# Substitutions in an antibody Fv directed at a LytTr domain protein

The target was a LytTr DNA-binding domain-containing protein from Mucilaginibacter.

Target sequence: MKQLLNFGTDFSLGAEPDNKKIRLVIYKKDLELVCRKTTLMEIKRFLDSTEEKLFKGRLQLLKDHDHILIKAKNEVAGITTRQALYNYLASVS

Starting Fv, numbered sequentially along each chain: VH: EVQLLESGGGLVQPGGSLRLSCAASGFTVSDYTMNWVRQAPGKGLEWVSSIFRIGGPPYYADSLKGRFTISRDNSKNTLYLQMNSLRAEDTAVYYCARDKNPGFDIWGQGTLVTVSS VL: QSVLTQPPSASGTPGQRVTISCTGTSSNSGLEDPVSWYQQLPGTAPKLLIYGDKPGSSGVPNRFSGSKSGTSASLAISGLRSEDFADYYCGTWESSINQPVFGGGTRLEIK

A model of the two together, with the target as the first chain:
């Protein structure tokens, strides 16, 4: 059973170990839509900073205070909180 | 000076519909995440729906099963809750609340919805 | 089966200190996001009292305080007064269902 962060939409976020990094995956209806390699440290730095956007590609994170909006290509996958996102990623790393 | 005022409540038959309004003054409704919260008589607070400042889809409590729709009209500075297929268990005072992210810092006084045959 | 559990009631006498607990009940998570506390005086709308460990507004006396440890959060009220008779609700973003939730509420009585 894969542990996913479900947004309550058709989308979910997964994280897979990838050597010393993690592979973030956005699924739509259980099919992989986009992915991005990163590290837990890169995510933590973003969440703790004043930066409003992380990543420039097909998977993007946008931050507004405690809310994190996750985009996959031209679609919004869902919204969560900074703490919920961090704790999910820490739990699978 | 910051206020939220709900209206549109009343008595309705099961299966009926109502649209609640929440007029904001002293702030721009689109600058905040906005929420509906309800309270059945003698019961606690139950979150109903959110429409987020950052964008994206609105969220709804699972118990509503797609019967309610939150929206806002920025030209009228007003939040709405469209309630369809109403049931007796939807009887409650409905509050709108502003989310200062975090925390619901401004609440209206509520509007009573009674669903009874 | 509320995701957040509060005692249904609490009581104290004027001048005492009381605490009201809010405990996460999710098997997969609990109280990871900041907890807010709301005061609802009889016949009125809720009012944000505390968010996280900070007052919700400039009018909230410093005798109200919030704290969190593990899967449990507490509202502490020192120097109880008769006007503190109200229902108190905790609220948070619950990560296991990815949405806001409230506790069941605690009726505080002043004797």
């Amino acid at each position: 059973m894969k542990q996913l962060l479900n947004f309550g939409t058709d989308f979910s976020l997964g994280a897979e170990p990838d050597n010393k990094k993690i592979r973030l995956v956005i699924y739509k209806k259980d099919l992989e839509l986009v992915c991005r390699k990163t590290t837990l440290m890169e995510i933590k730095r973003f969440l703790d900073s004043t930066e409003e956007k992380l990543f420039k590609g097909r998977l993007q994170l946008l931050k507004d205070h405690d809310h994190i909006l996750i985009k996959a290509k031209n679609e919004v996958a869902g919204i969560t909180t900074r703490q919920a996102l961090y704790n999910y990623l820490a739990s699978v790393s | 000076e910051v206020q939220l005022l709900e209206s549109g409540g009343g008595l309705v038959q099961p299966g009926g519909s109502l649209r609640l309004s929440c007029a904001a003054s002293g702030f721009t409704v689109s600058d905040y995440t906005m929420n509906w919260v309800r309270q059945a008589p003698g019961k606690g607070l139950e979150w109903v729906s959110s429409i987020f400042r950052i964008g994206g889809p609105p969220y709804y409590a699972d118990s509503l099963k797609g019967r309610f729709t939150i929206s806002r009209d920025n030209s009228k500075n007003t939040l709405y809750l469209q309630m369809n297929s109403l049931r007796a268990e939807d009887t409650a005072v409905y509050y709108c609340a502003r989310d200062k992210n975090p925390g619901f810092d401004i609440w209206g006084q509520g509007t009573l919805v009674t669903v009874s045959s | 089966q509320s995701v957040l559990t509060q005692p249904p009631s609490a009581s104290g006498t004027p001048g005492q200190r009381v605490t009201i607990s809010c405990t996460g009940t999710s098997s997969n998570s609990g109280l990871e996001d900041p907890v807010s506390w709301y005061q609802q005086l009889p016949g009125t709308a809720p009012k944000l009292l505390i968010y996280g460990d900070k007052p919700g507004s400039s009018g909230v006396p410093n005798r109200f305080s919030g704290s969190k440890s593990g899967t449990s959060a507490s509202l502490a009220i020192s120097g109880l007064r008769s006007e503190d008779f109200a229902d108190y609700y905790c609220g948070t973003w619950e990560s296991s269902i990815n949405q806001p939730v409230f506790g069941g509420g605690t009726r505080l009585e002043i004797k």

All structures, and all judgments of whether binding rose, fell or held steady, were computed rather than measured.

## 1. VH Lys100 and VL Ser95

When VH lysine 100 to threonine and VL serine 95 to valine were introduced, the predicted verdict for binding was severe impairment. In the parent, here the starting design, Lys100 in CDR-H3 had no stable target contact, and Ser95 in CDR-L3 rested against target Ala84 in a helix. The candidate could not be placed reliably on the target, leaving the responsible substitution unidentified.

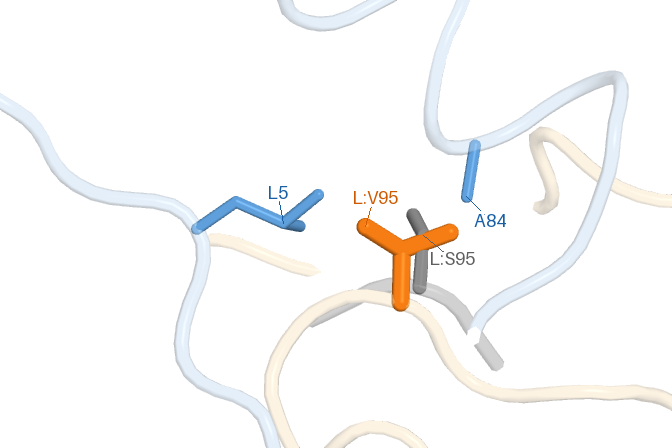
VL Ser95 to valine near target Leu5 and Ala84, with the old side chain gray, the new one orange and target residues blue. Dashes in these pictures mark polar contacts in a single prediction; only those that persist from model to model count as bonds in the text.

## 2. VH Ile54 and Tyr59

For this binder, VH isoleucine 54 to leucine with VH tyrosine 59 to arginine hindered predicted binding. Both sites lay in CDR-H2. Leu54 preserved the isoleucine's packing against target Leu62, Lys63, Asp64 and Leu69. Arg59 still hydrogen-bonded to the backbone of target Phe7, but lost the tyrosine's backbone hydrogen bond and packing at target Ile79. That loss plausibly outweighed a new contact between VH Pro102 and target Asp66.

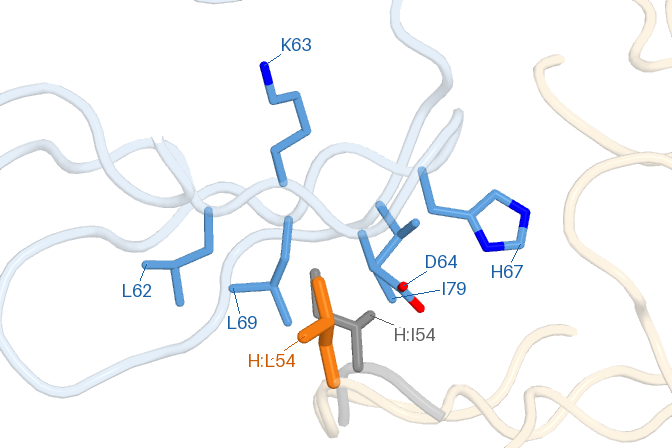
VH Ile54 to leucine among target Leu62, Lys63, Asp64 and Leu69.

## 3. VH Asp99 and VL Asn98

The predicted affinity of the variant carrying VH aspartate 99 to arginine and VL asparagine 98 to threonine came out far behind the parent's. Asp99 had only grazed target His67, whereas Asn98 had hydrogen-bonded to target Thr80 and the backbones of Phe7 and Ile79. No dependable complex emerged. Threonine may have been too short to replace the amide, or the charge reversal may have disturbed CDR-H3.

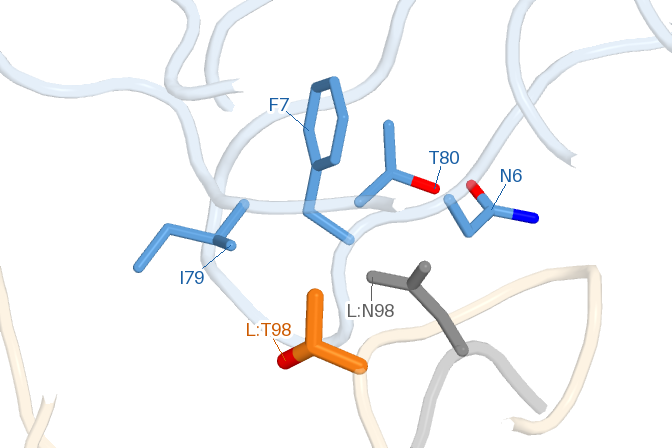
VL Asn98 to threonine, overlaid on the parent's pose, near target Phe7, Ile79 and Thr80.

## 4. VH Gly56 and Tyr59

The notable point about VH glycine 56 to arginine with VH tyrosine 59 to glutamate was that the pair greatly weakened the modelled interaction. Gly56 had lain at the edge of target Leu69, Val76 and Ile79, and Tyr59 had packed against Ile79. The candidate's placement was uncertain, but charged groups would be expected to suit this nonpolar strand surface poorly.

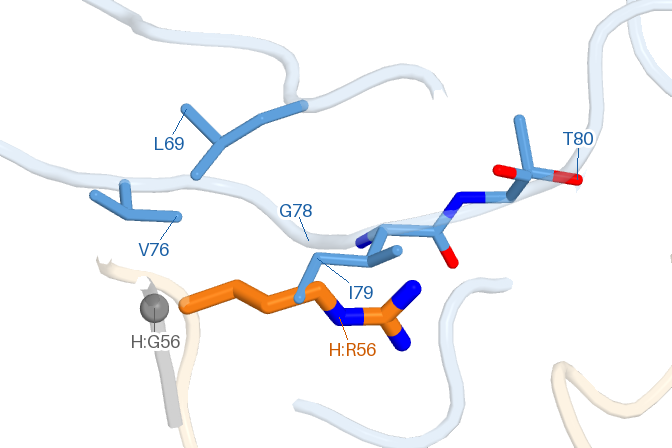
VH Gly56 to arginine, overlaid on the parent's pose, near target Leu69, Val76 and Ile79.

## 5. VH Gly56 and Tyr59

In this binder, VH glycine 56 to isoleucine with VH tyrosine 59 to tryptophan sharply reduced predicted binding. Hydrophobic replacements thus also failed to yield a credible complex. Tryptophan lacked the hydroxyl that presumably linked Tyr59 to the target backbone at Phe7 and Ile79, and the CDR-H2 turn may have needed glycine's small size or flexibility.

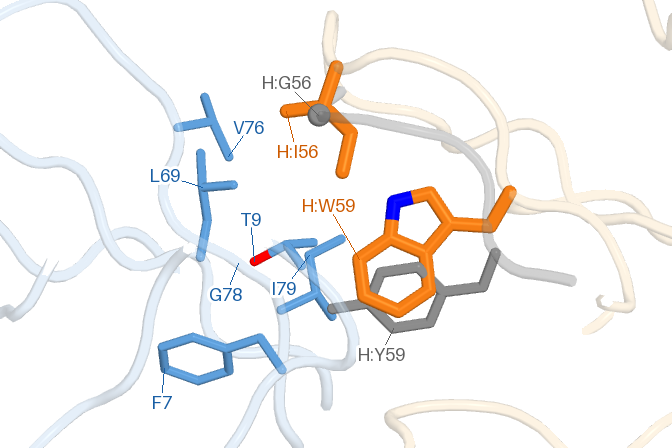
VH Tyr59 to tryptophan and Gly56 to isoleucine near target Phe7, Leu69, Val76 and Ile79.

## 6. VH Asn101 and VL Pro100

When VH asparagine 101 to glycine and VL proline 100 to asparagine were introduced, the predicted verdict was a large improvement. Asn101 in CDR-H3 had lain along target His65, Asp66 and His67, hydrogen-bonding to His67 and the Asp64 backbone. Gly101 instead formed a main-chain hydrogen bond with Asp66. VL position 100 had no persistent target contact in either form.

Elsewhere, VH Arg53 gained a salt bridge to target Glu52, and VL Glu32 reached target Ala84. VH Ile54 traded target Leu62 and Lys63 for His67, which VH Thr33 released. The Fv appeared to have settled differently, although neither substitution could be credited alone. This candidate became the parent.

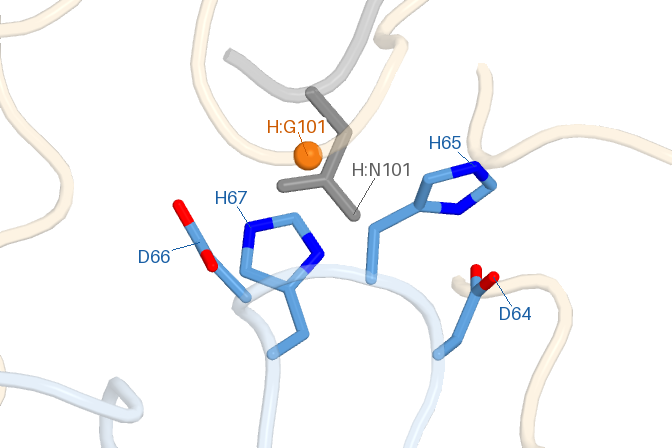
VH Asn101 to glycine beside target Asp64, His65, Asp66 and His67.

## 7. VH Phe52 and Gly101

For this binder, VH phenylalanine 52 to aspartate with VH glycine 101 to glutamate strongly hindered predicted binding, and no reliable arrangement was found. Phe52 in CDR-H2 had covered target His67 and Ile79, which a short carboxylate could hardly do. Glu101 would also have brought negative charge close to target Asp64 and Asp66.

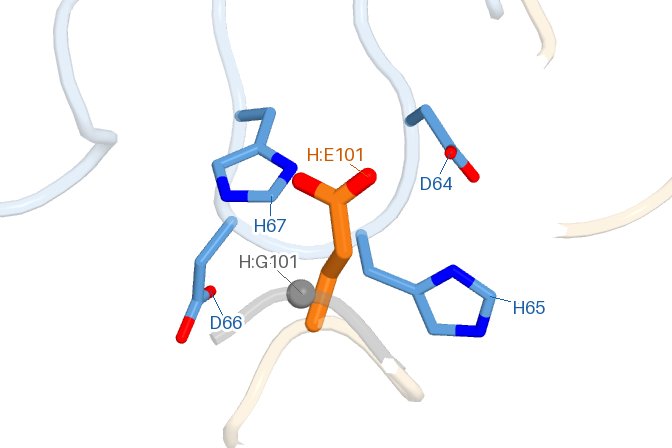
VH Gly101 to glutamate, overlaid on the parent's pose, beside target Asp64, His65, Asp66 and His67.

## 8. VH Phe52 and Lys100

The computed affinity of the variant with VH phenylalanine 52 to arginine and VH lysine 100 to threonine fell far short of the parent's. Its docking was unresolved. Arginine probably substituted poorly for the ring against target His67 and Ile79. Lys100 had only brushed target His65, but Thr100 had also appeared in candidate 1 and could have contributed.

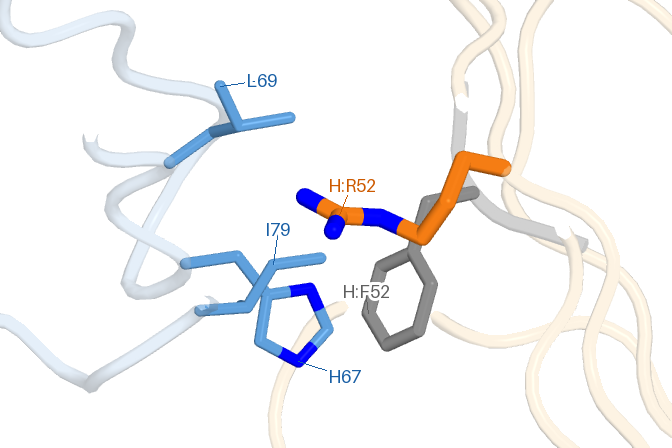
VH Phe52 to arginine, overlaid on the parent's pose, near target His67, Leu69 and Ile79.

## 9. VH Ile54 and VL Ile97

Together, VH isoleucine 54 to asparagine and VL isoleucine 97 to valine greatly weakened the modelled interaction, leaving no trustworthy complex. Ile54 had nestled against target Asp64, His67 and Leu69, whereas Ile97 had merely skirted target Phe7 and Gly8. Loss of nonpolar packing at VH position 54 seemed the likelier cause.

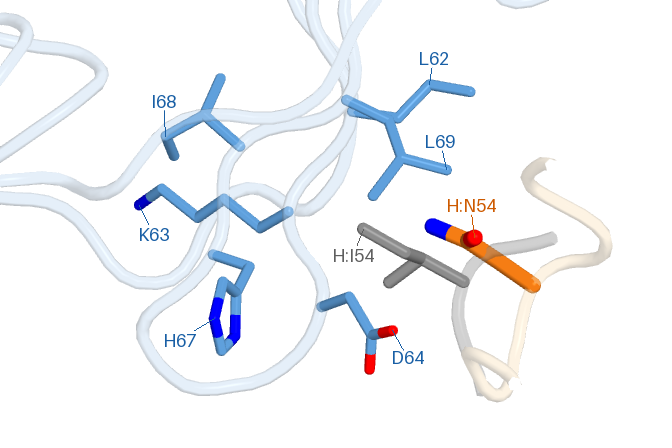
VH Ile54 to asparagine near target Asp64, His67 and Leu69.

## 10. VH Gly55 and VL Asn98

In this binder, VH glycine 55 to arginine with VL asparagine 98 to tyrosine reduced predicted binding substantially. Gly55 had made slight contact with target Leu69. Asn98 had lain against target Phe7 and Ile79 and hydrogen-bonded to the Ile79 backbone. The candidate lacked a well-defined position, perhaps because either large side chain crowded its site.

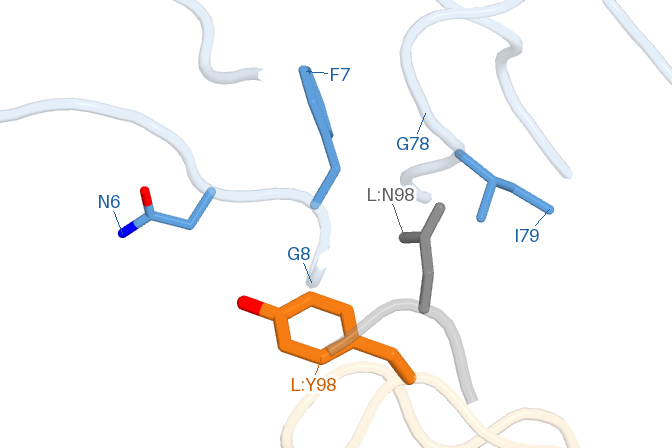
VL Asn98 to tyrosine near target Phe7, Gly78 and Ile79.

## 11. VH Ile54, VL Glu32 and VL Ser95

When VH isoleucine 54 to valine, VL glutamate 32 to aspartate and VL serine 95 to leucine were introduced, the predicted verdict was severe impairment. No convincing complex was obtained. Valine offered less surface to target Leu69, and aspartate in CDR-L1 may not have reached target Asn87, the hydrogen-bond partner of Glu32. Leucine may have been too large where Ser95 had touched and hydrogen-bonded to target Thr80.

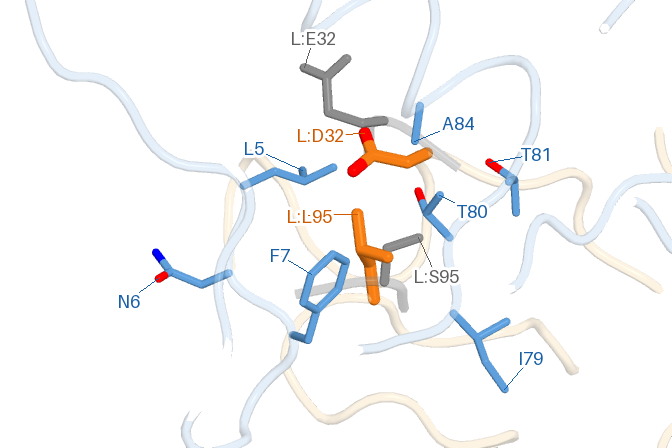
VL Ser95 to leucine and Glu32 to aspartate near target Phe7, Thr80, Thr81 and Ala84.

## 12. VH Gly101 and VL Tyr51

For this binder, VH glycine 101 to glutamine with VL tyrosine 51 to valine markedly hindered predicted binding. Gln101 hydrogen-bonded to target Asp64 and His67 and lay against His65. However, the glycine's main-chain bond to target Asp66 disappeared, as did the hydrogen bond from framework Tyr51 to that residue. VH Arg53 gained a hydrogen bond to target His65 but lost its Glu52 salt bridge. The new polar contacts apparently did not compensate for these losses.

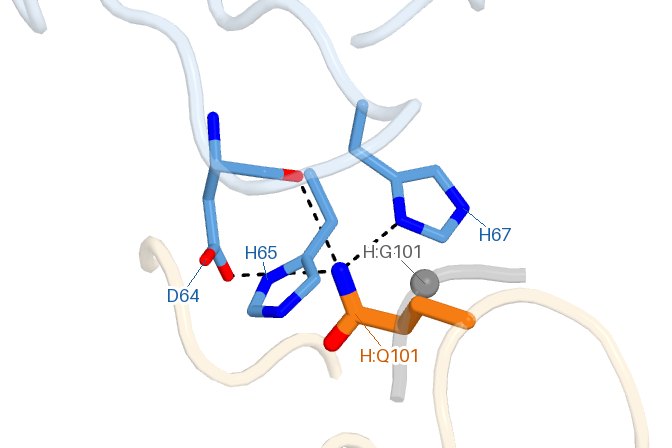
VH Gly101 to glutamine beside target Asp64, His65 and His67.

## 13. VH Ile54 and Gly101

The expected affinity of the variant with VH isoleucine 54 to arginine and VH glycine 101 to aspartate came out far below the parent's. The complex could not be modelled with confidence. Arginine would have put charge into the packing site beside target Leu69, and Asp101 would plausibly have been repelled by target Asp64 and Asp66.

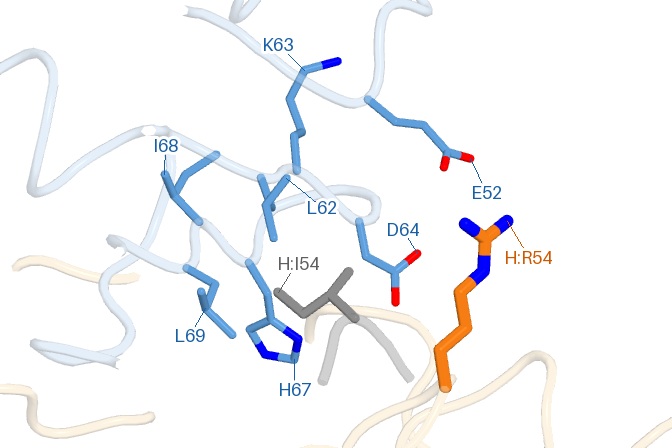
VH Ile54 to arginine, overlaid on the parent's pose, near target Asp64, His67 and Leu69.

## 14. VH Phe52 and Gly56

The effect of VH phenylalanine 52 to tyrosine with VH glycine 56 to serine was to weaken the modelled interaction greatly. Although both substitutions were small, no secure placement remained. Added hydroxyls may have fitted poorly where Phe52 had met target His67 and Ile79, or where Gly56 had approached target Leu69 and Val76.

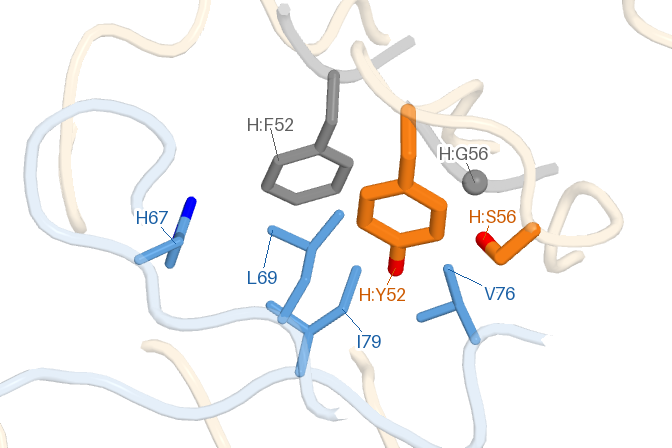
VH Phe52 to tyrosine and Gly56 to serine near target His67, Leu69, Val76 and Ile79.

## 15. VH Arg53, VL Ser96 and VL Ile97

In this binder, VH arginine 53 to histidine, VL serine 96 to isoleucine and VL isoleucine 97 to serine sharply reduced predicted binding. His53 still touched target Asp64 but lacked the arginine's salt bridges to Glu52 and Asp64, a likely cost given histidine's shorter reach and weak basicity. Ile96 retained the main-chain hydrogen bond to target Gly8, and position 97 remained peripheral. VL Glu32 also lost its hold on target Ala84 and Asn87.

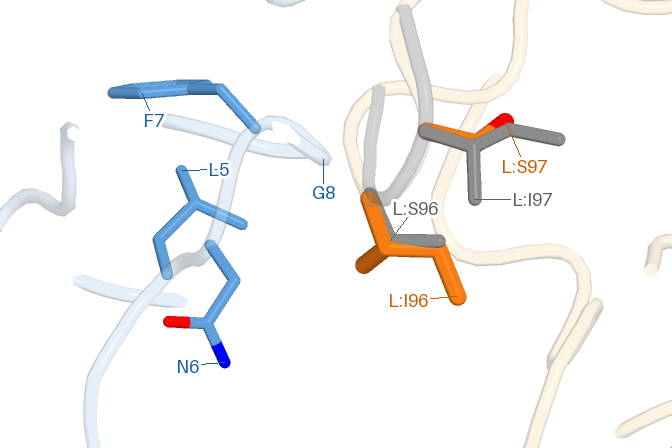
VL Ser96 to isoleucine and Ile97 to serine beside target Leu5, Asn6, Phe7 and Gly8.

## 16. VH Gly101 and VL Ser95

When VH glycine 101 to asparagine and VL serine 95 to valine were introduced, the predicted verdict was improvement. The restored Asn101 replaced the main-chain bond to target Asp66 with hydrogen bonds to Asp64 and His67, and packed against His65 and His67. Val95 gave up the serine's hydrogen bond to target Thr80 but fitted against Leu5, Phe7, Thr80 and Thr81, suggesting room for a compact nonpolar group.

This candidate became the parent. Its success implied that neither Gly101 was essential to the gain in candidate 6 nor Val95 inherently harmful in candidate 1.

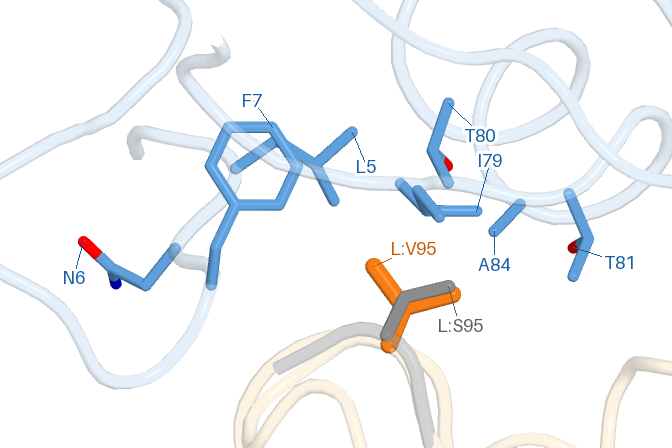
VL Ser95 to valine among target Leu5, Phe7, Thr80 and Thr81.

## 17. VL Asp33, Pro34 and Asn98

For this binder, VL aspartate 33 to serine, VL proline 34 to valine and VL asparagine 98 to glutamine helped predicted binding. Ser33 kept the packing and hydrogen bond at target Thr81 without a charge, and Val34 came marginally within reach of target Asp66. The longer Gln98 preserved the contacts with target Phe7 and Ile79, including the backbone hydrogen bond, and added Gly78.

VH Asn101 and Pro102 gained packing against target Asp66, and VL Glu32 formed a main-chain hydrogen bond with target Ala84, although VL Val95 lost target Thr81. The individual contributions were not separable, and all three substitutions were kept.

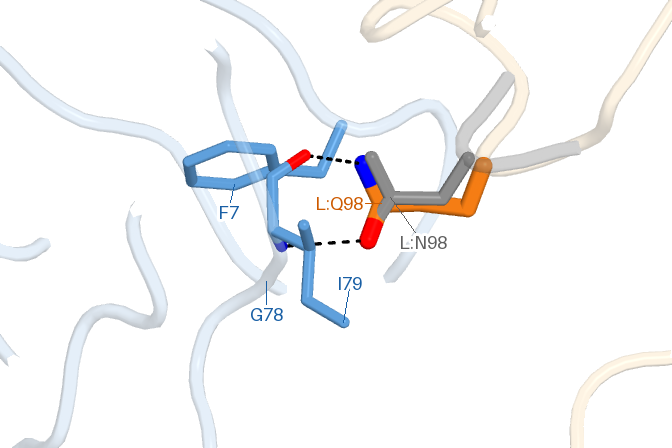
VL Asn98 to glutamine beside target Phe7, Gly78 and Ile79.

## Final design and target preferences

Candidate 17 was the best design overall, predicted to bind far better than the start through a confidently modelled interface. Its VH matched the starting sequence, and its VL carried Ser33, Val34, Val95, Gln98 and Asn100.

Final Fv: VH: EVQLLESGGGLVQPGGSLRLSCAASGFTVSDYTMNWVRQAPGKGLEWVSSIFRIGGPPYYADSLKGRFTISRDNSKNTLYLQMNSLRAEDTAVYYCARDKNPGFDIWGQGTLVTVSS VL: QSVLTQPPSASGTPGQRVTISCTGTSSNSGLESVVSWYQQLPGTAPKLLIYGDKPGSSGVPNRFSGSKSGTSASLAISGLRSEDFADYYCGTWEVSIQQNVFGGGTRLEIK

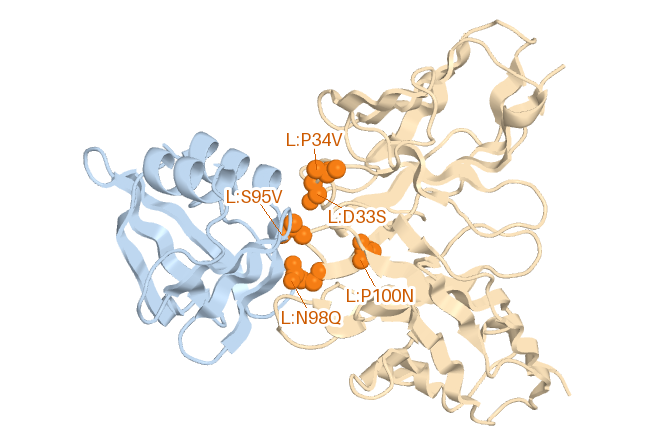
The final complex, with the target pale blue, the binder pale orange and side chains differing from the start as orange spheres.

Substitutions were always combined, so preferences at single positions remained inferences. Against the target's strands around Leu62, His67, Leu69, Val76 and Ile79, the predictions favored nonpolar and aromatic packing from VH Phe52, Ile54, Pro57 and Tyr59, with glycines retained at VH 55 and 56. At the acidic patch of target Glu52, Asp64 and Asp66, they favored the long positive side chain of VH Arg53 and a neutral asparagine or glycine at VH 101.

Around target Leu5, Phe7 and Ile79 to Thr81, they favored a compact valine at VL 95, an amide at VL 98 and the retained ring of VL Trp93. VL Ser33 sufficed to hydrogen-bond to target Thr81, and VL Glu32 reached the helix at Asn87. The predictions weighed against acids at VH 101, charged or polar replacements at the CDR-H2 packing positions, bulky residues at VL 95 or 98, and removal of the arginine salt bridges.